# Minibinder variants against citrate lyase holo-[acyl-carrier protein] synthase

The target was citrate lyase holo-[acyl-carrier protein] synthase from Fusobacteriota, or possibly one domain of it.

Target sequence: MINPMDILDARENRAYLQEELIKKFNLPLLVIRANYPGIDKNNEVTKYIIEIMYETILSYISPINIKKIDSFEGIVYLLSIDTSPAVLKKSAVDMETTHPLGRLVDIDILDLNNHTLSRTDLGSPPRRCFICSSPAHNCVRSKKHSLEEILKHIENKVSDYKNLTADHTDRYK

Starting binder sequence: SQKKYIRAFKELFAKYEEKFKKSIDLRNLAYNYFDAIMDFNLTEKEREYLLKEIREIVKNSKF

Here is the predicted structure of the unmutated complex.
Amino acid sequence: MINPMDILDARENRAYLQEELIKKFNLPLLVIRANYPGIDKNNEVTKYIIEIMYETILSYISPINIKKIDSFEGIVYLLSIDTSPAVLKKSAVDMETTHPLGRLVDIDILDLNNHTLSRTDLGSPPRRCFICSSPAHNCVRSKKHSLEEILKHIENKVSDYKNLTADHTDRYK
Amino acid sequence: SQKKYIRAFKELFAKYEEKFKKSIDLRNLAYNYFDAIMDFNLTEKEREYLLKEIREIVKNSKF
Repeated sequence: MINPMDILDARENRAYLQEELIKKFNLPLLVIRANYPGIDKNNEVTKYIIEIMYETILSYISPINIKKIDSFEGIVYLLSIDTSPAVLKKSAVDMETTHPLGRLVDIDILDLNNHTLSRTDLGSPPRRCFICSSPAHNCVRSKKHSLEEILKHIENKVSDYKNLTADHTDRYK
Repeated sequence: SQKKYIRAFKELFAKYEEKFKKSIDLRNLAYNYFDAIMDFNLTEKEREYLLKEIREIVKNSKF
């Protein structure tokens, strides 16, 4: 059984690394994580989601430094990018809303003061539940959707994406 | 800061360890509150409200 403390420790360690990278490079930091509920956060589904969205980010942005973390909270990429935090945040929100897997990731932008830019700071609405239109935190409080329902929904989205797109092994065509 | 909430939940899980061992539903609920606070785009007031709420739920739990 995965202990919640292991995930909390992993997030704490990442918070220290984020401070370190911002200080070292003096650049905003883009942090991408799978938005995957429950304690089992490092699995084949989350790895697939993150690698697809990481490659999508690289198609638009050229980072100065890349750090990959593989921990109990899953695969996380930390990108030091020489672009203003506001421009990065607009790009992050756009990728999250328009890419078929975009709702399945959180792309956070940290400014030079290690402050996370929020959607509401830019006038964007809070993130919605995967299944209904309610704000996501209200679904958590009410237990409106079981963990199994949410995970099945995520698995279906990933399966649909795989079926609609050629994987990398089909490039020889 | 996000470190504040990480510390708060570490304390919550440690303080009520026996309840969490006895109730996987309570454990999952508490973790889902943490996940929401950390991963959703919330205001600081919303985060503080969720933290207060889960502390009360766990404290008042019979497990």

Every structure and outcome below came from computer prediction, not laboratory measurement.

## Design 1: p.Asn28Glu + p.Phe34Tyr

The starting binder served as the first working design. In its helix 2, Asn28 only grazed target Ile39, while Phe34 rested against target Leu8 and Arg11.

The double mutant scored below the working design and could not be placed reliably on the target. Burying a tyrosine hydroxyl may have been costly, but its effect could not be separated from the glutamate's.

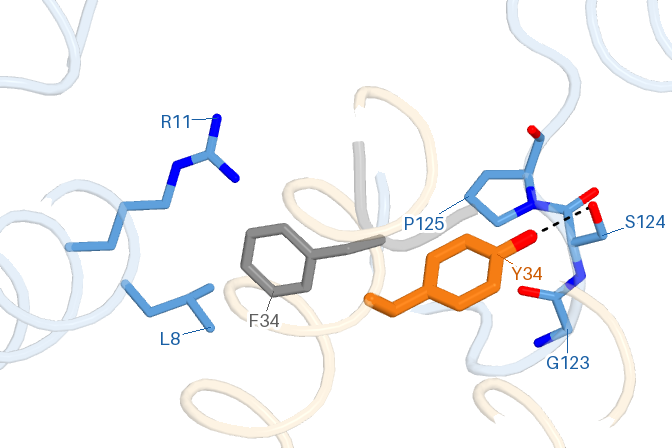
Close-up of p.Phe34Tyr, with the old side chain gray, the new one orange and target residues, including Leu8 and Arg11, blue. Here and below, any dashes link polar atoms that lie close in one sampled model; the description keeps to bonds found in a majority of the models.

## Design 2: p.Asn41Asp

Binder Asn41, in the loop after helix 2, lay against target Arg119.

Aspartate left predicted binding about the same and was not kept. It formed a salt bridge with target Arg119 and reached Arg127, while binder Tyr31 lost contact with target Leu8. The new ion pair may merely have repaid the cost of drawing charges out of water.

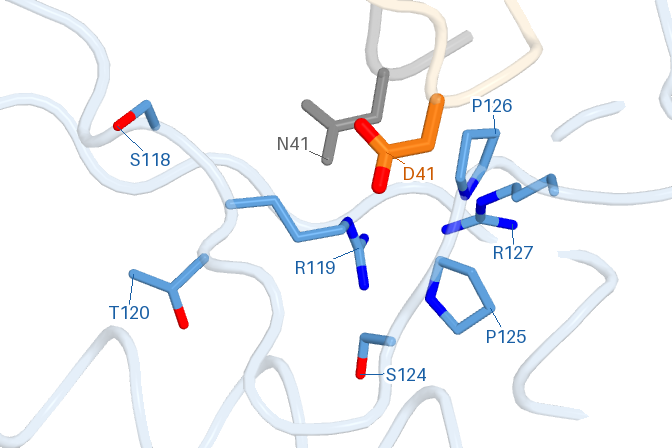
The p.Asn41Asp site with target Arg119, Pro126 and Arg127.

## Design 3: p.Tyr33Asp + p.Phe40Ile

Binder Tyr33, in helix 2, covered target Val140 and Arg141, and the loop's Phe40 touched target Ala136.

The calculation disfavored this pair, and no dependable binding arrangement emerged. Removing two aromatic rings probably sacrificed useful packing, though either mutation could have been responsible.

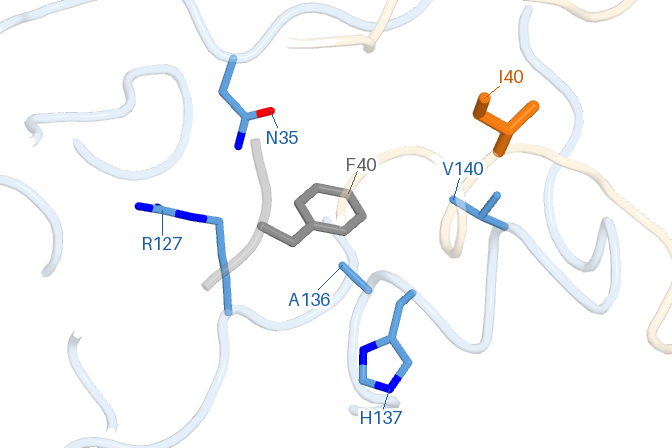
The p.Phe40Ile variant laid onto the earlier pose, near target Ala136, His137 and Val140.

## Design 4: p.Lys10Arg

From binder helix 1, Lys10 lay along target Met5, Leu8 and Asp9 and formed salt bridges with Asp9 and Glu12.

Arginine scored level with lysine, which stayed. Both salt bridges survived, but the side chain now packed only against target Met5. Positive charge seemed to matter more here than the exact shape carrying it.

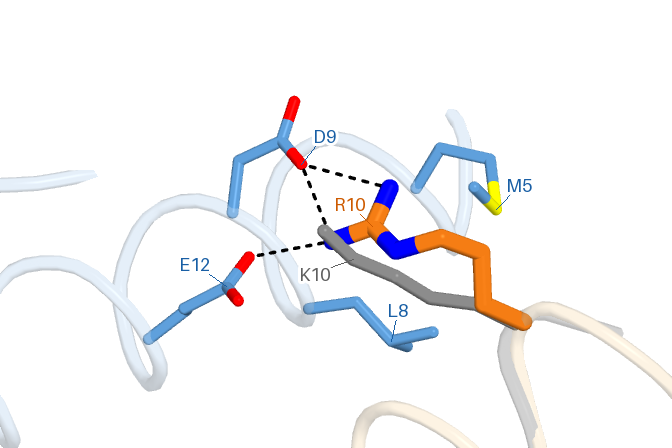
The p.Lys10Arg site with target Met5, Leu8, Asp9 and Glu12.

## Design 5: p.Arg7Lys + p.Met38Glu

Binder Arg7, in helix 1, brushed target Glu12. Met38, in helix 2, made similarly faint contact with target Arg11 and Arg33.

This design was predicted to bind more weakly, and its placement was uncertain. Glutamate might have seemed a match for the target's arginines, and the sparse original contacts did not explain the decline.

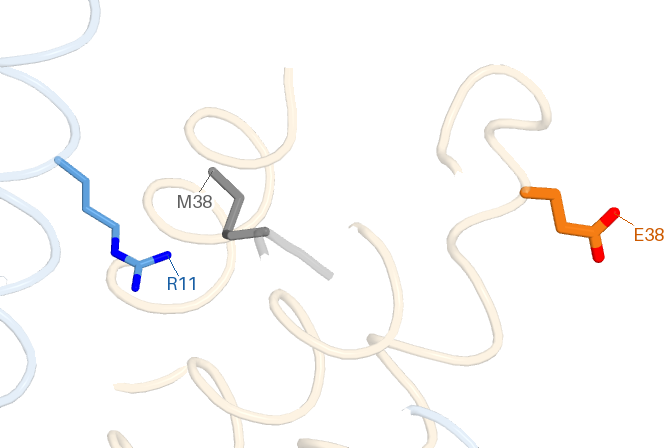
The p.Met38Glu variant laid onto the earlier pose, beside target Arg11.

## Design 6: p.Phe34Ser

Here binder Phe34, the ring against target Leu8 and Arg11, was mutated alone.

Serine was disfavored, with no trustworthy model of the complex. A small polar side chain presumably could not cover the leucine and the arginine's hydrocarbon stem as the ring had.

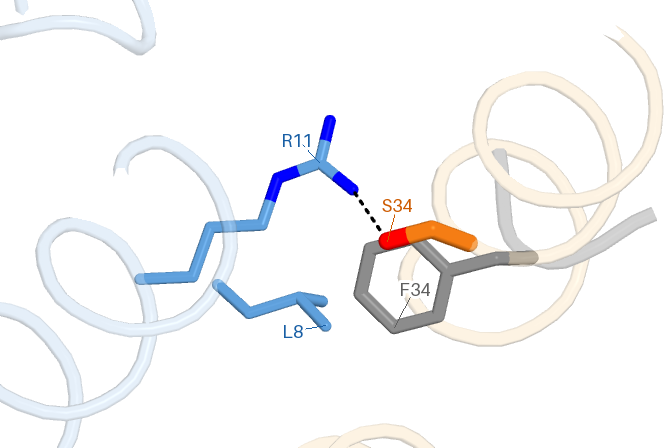
The p.Phe34Ser site with target Leu8 and Arg11.

## Design 7: p.Phe34Trp + p.Asn41Ser

Binder Phe34 received a larger ring beside target Leu8 and Arg11, and binder Asn41, next to target Arg119, was shortened.

The result scored below the working design and lacked a convincing docked position. Tryptophan may have been too bulky, although serine could also have contributed.

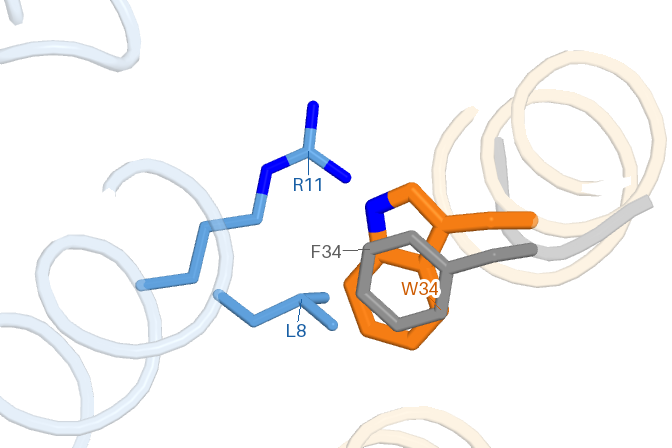
The p.Phe34Trp site with target Leu8 and Arg11.

## Design 8: p.Lys3Phe + p.Ile6Lys

In binder helix 1, Lys3 paired with target Glu19, and Ile6 nestled among target Leu8, Arg11 and Glu12.

Weaker binding was predicted, so the starting sequence remained the working design. The new contacts could not be assigned reliably. Removing a salt bridge, putting charge into a packed site, or both could have been responsible.

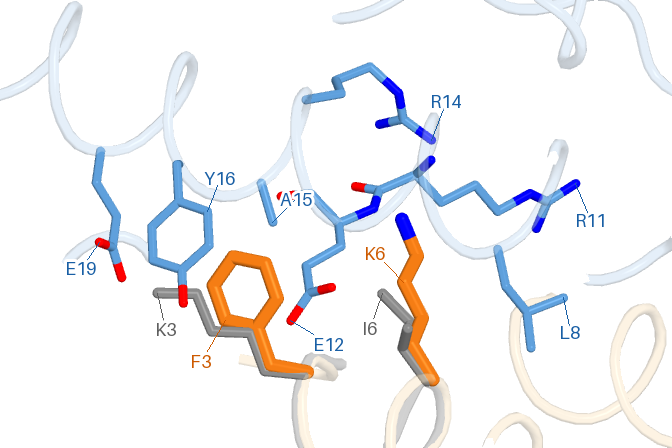
The p.Lys3Phe + p.Ile6Lys variant laid onto the earlier pose, with target Leu8, Arg11, Glu12 and Glu19.

## Design 9: p.Arg27Ala + p.Asn41Thr

Binder Arg27, in helix 2, leaned on target Pro4, while the loop's Asn41 met target Arg119.

This pair was predicted to bind far more tightly and became the working design. The binder shifted, bringing Ala27 against target Ile39 and Thr41 against target Pro126. Binder Asn28 and Asn32 gained hydrogen bonds to the target backbone at Ile39 and Gly38, respectively. Salt bridges from binder Lys3 to target Glu19 and from binder Asp35 to target Arg11 disappeared.

The small alanine may have let helix 2 settle against the target loop, but neither mutation was tested alone on the starting binder.

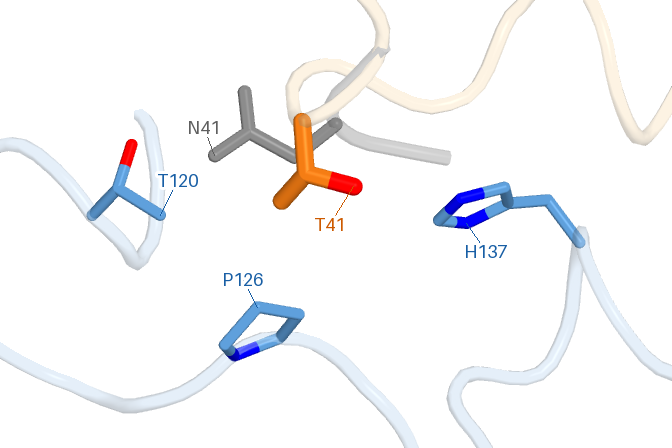
The p.Asn41Thr site, with the old binder laid onto the new pose near target Thr120, Pro126 and His137.

## Design 10: p.Thr41Asp

The binder's new Thr41, resting on target Pro126, was replaced by aspartate.

The mutant scored far below the working design. Asp41 only skimmed target Ser118, Arg119 and Thr120. Binder Asp39 gained salt bridges with target Arg11 and Arg33 but also approached the like-charged Asp106. Since aspartate had matched asparagine earlier, losing threonine's packing seemed a likelier cause than intolerance of charge.

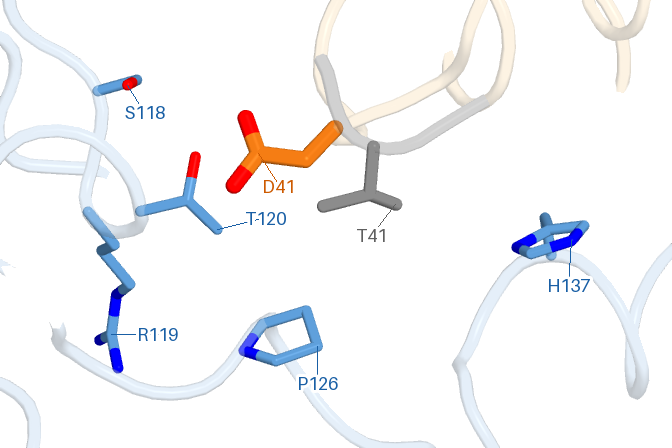
The p.Thr41Asp site with target Ser118, Arg119, Thr120 and Pro126.

## Design 11: p.Asn32Ser + p.Leu50Phe

Binder Asn32, in helix 2, hydrogen-bonded to the backbone of target Gly38. Leu50, in helix 3, touched target Arg141.

Together the mutations were disfavored. Ser32 contacted target Val140 without making the backbone bond, and Phe50 spread across target His137 and Arg141. Serine was perhaps too short to reach the backbone, though the larger ring may have carried its own cost.

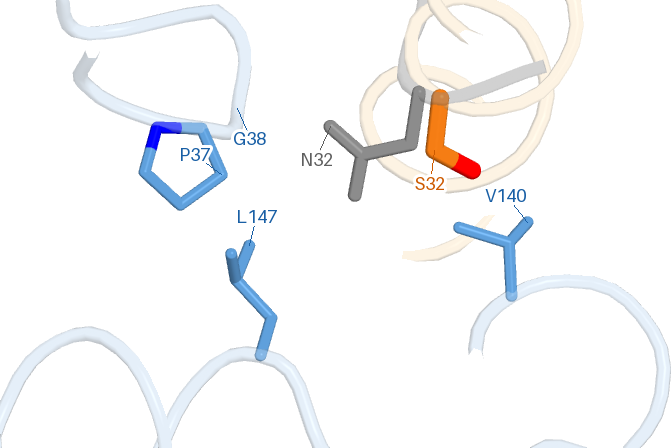
The p.Asn32Ser site with target Pro37, Gly38 and Val140.

## Design 12: p.Asp39Thr

Binder Asp39, at the end of helix 2, had no consistent target partner in the working design.

With threonine, the binder was predicted to bind far more weakly. Thr39 hardly reached target Arg33 and Asp106. Binder Phe40 moved from target Ser118 to Ala136 and His137, binder Thr41 left target Pro126, and binder Asp35 lost its salt bridge to target Lys41. Aspartate may have helped orient this region through longer-range attraction to the target's arginines.

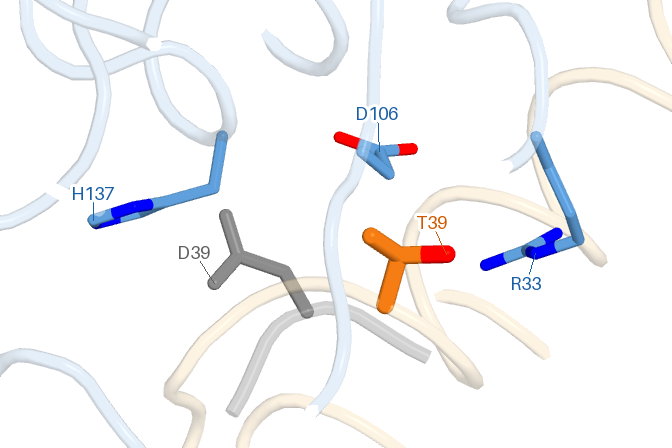
The p.Asp39Thr site with target Arg33, Asp106 and His137.

## Design 13: p.Phe13Glu + p.Tyr31Phe

Binder Phe13, in helix 1, covered target Pro4 and Leu8. Tyr31, in helix 2, sat among target Ile7, Leu8, Ile39 and Lys41.

The calculation strongly disfavored the pair and gave no reliable complex. Placing a carboxylate against a nonpolar patch was the more plausible cause, but loss of the tyrosine hydroxyl could not be excluded.

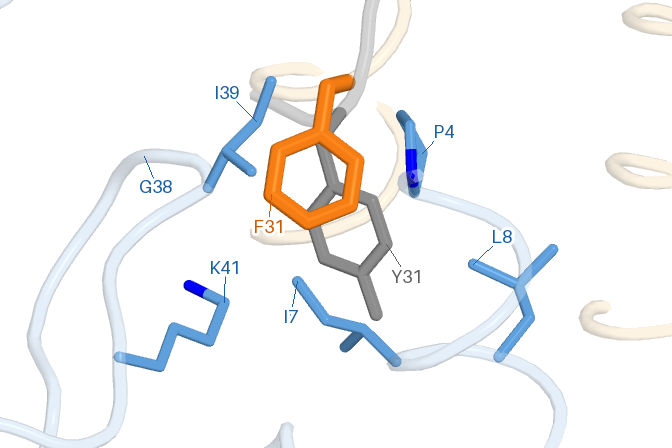
The p.Tyr31Phe site with target Ile7, Leu8, Ile39 and Lys41.

## Design 14: p.Tyr31Met

Binder Tyr31 was next mutated alone, within its pocket of target Ile7, Leu8, Ile39 and Lys41.

Methionine scored above tyrosine and joined the working design. It kept those partners and added target Pro4 and Gly38. Elsewhere, binder Ile24 reached target Ile39 and binder Asp39 paired with target Arg11 and Arg33, although binder Thr41 left target Pro126. A flexible nonpolar chain probably fitted between the target's helix and loop better than a rigid ring.

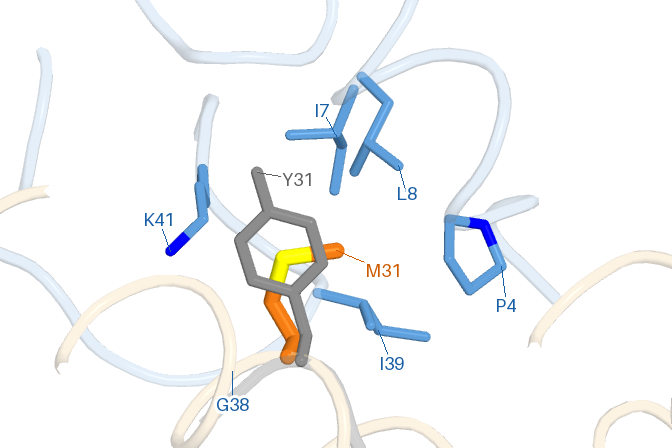
The p.Tyr31Met site with target Pro4, Ile7, Leu8, Gly38, Ile39 and Lys41.

## Design 15: p.Tyr33Phe

At this stage binder Tyr33 rested on target Val140.

Predicted binding was essentially unchanged, and tyrosine was retained. Phe33 contacted target Val140 and Arg141, with scattered packing gains and losses elsewhere. The hydroxyl appeared dispensable when the ring remained.

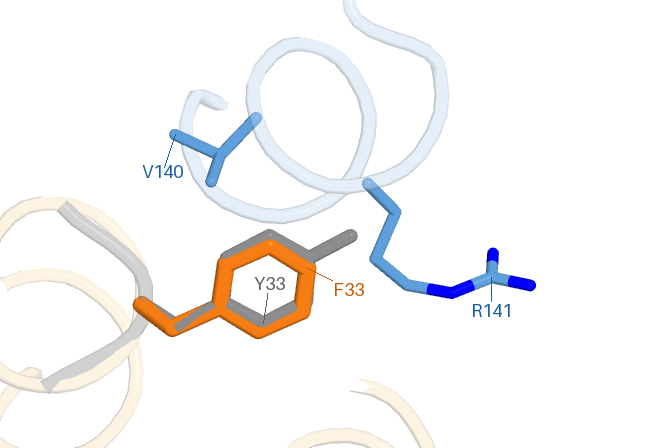
The p.Tyr33Phe site with target Val140 and Arg141.

## Design 16: p.Asn28Phe

Binder Asn28 touched target Gly38 and Leu147 and hydrogen-bonded to the backbone of target Ile39.

Phenylalanine scored below the working design. It packed against target Ile39 and Leu147 but could not supply that bond. Binder Ala27 and Met31 also lost their respective contacts with target Ile39 and Gly38. The looser fit along this target loop apparently outweighed new contacts from binder helix 1.

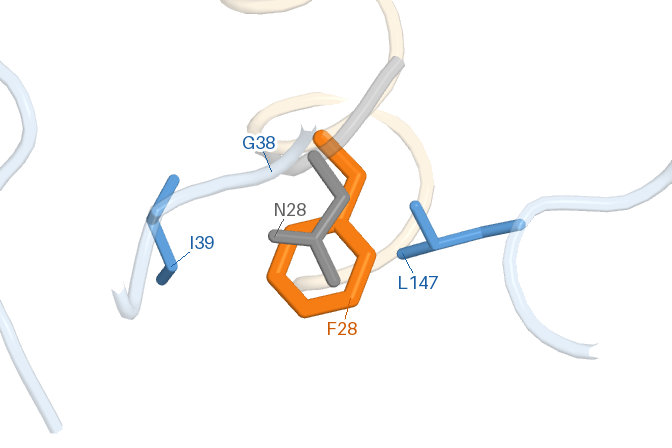
The p.Asn28Phe site with target Gly38, Ile39 and Leu147.

## Design 17: p.Tyr49Thr

In binder helix 3, Tyr49 both lay against target Arg141 and hydrogen-bonded to it.

Threonine was neither favored nor disfavored, and was not adopted. It scarcely reached the arginine, while binder Gln2 gained a hydrogen bond to target Arg11. Binder Leu50 and Glu53 also engaged target Arg141, perhaps making the tyrosine redundant.

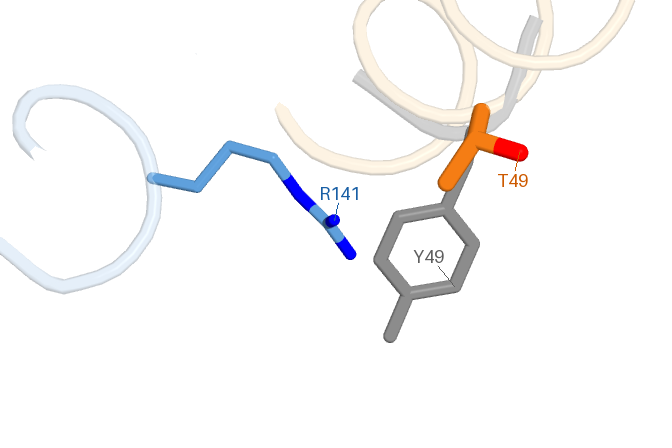
The p.Tyr49Thr site with target Arg141.

## The final design: p.Arg27Ala + p.Tyr31Met + p.Asn41Thr

Design 14 was the best overall. It scored far above the starting binder, and its interface was predicted with confidence.

Final binder sequence: SQKKYIRAFKELFAKYEEKFKKSIDLANLAMNYFDAIMDFTLTEKEREYLLKEIREIVKNSKF

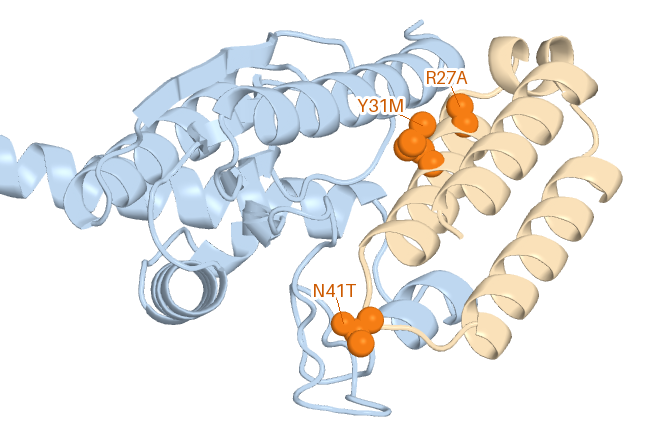
The whole final complex, with the target pale blue, the binder pale orange and side chains differing from the start as orange spheres.

## What the predictions favored

Against target Pro4, Ile7 and Leu8, the predictions favored nonpolar binder side chains: flexible methionine at 31, flanked by phenylalanines at 13 and 34. Every design replacing Phe34 scored lower, although only serine was tested alone.

Along target Gly38 and Ile39, the preferred binder combined a small Ala27 with Asn28 and Asn32, whose amides bonded to the target backbone. Further along the binder, aspartate was strongly favored over threonine at 39, near target Arg11 and Arg33. The reverse held at 41, even though Thr41's contact with target Pro126 did not persist.

Other binder positions allowed some latitude. Lysine or arginine served at 10, opposite target Asp9 and Glu12; tyrosine or phenylalanine served at 33; and 49 tolerated threonine.

The calculations argued against a bulky ring at binder position 28 and a small polar residue at 34. Less certainly, because the mutations came in pairs, they also argued against introducing charge at 6, 13, 33 or 38 and against shortening Asn32. Extra salt bridges alone did not guarantee tighter predicted binding, which more often accompanied close packing and intact backbone hydrogen bonds.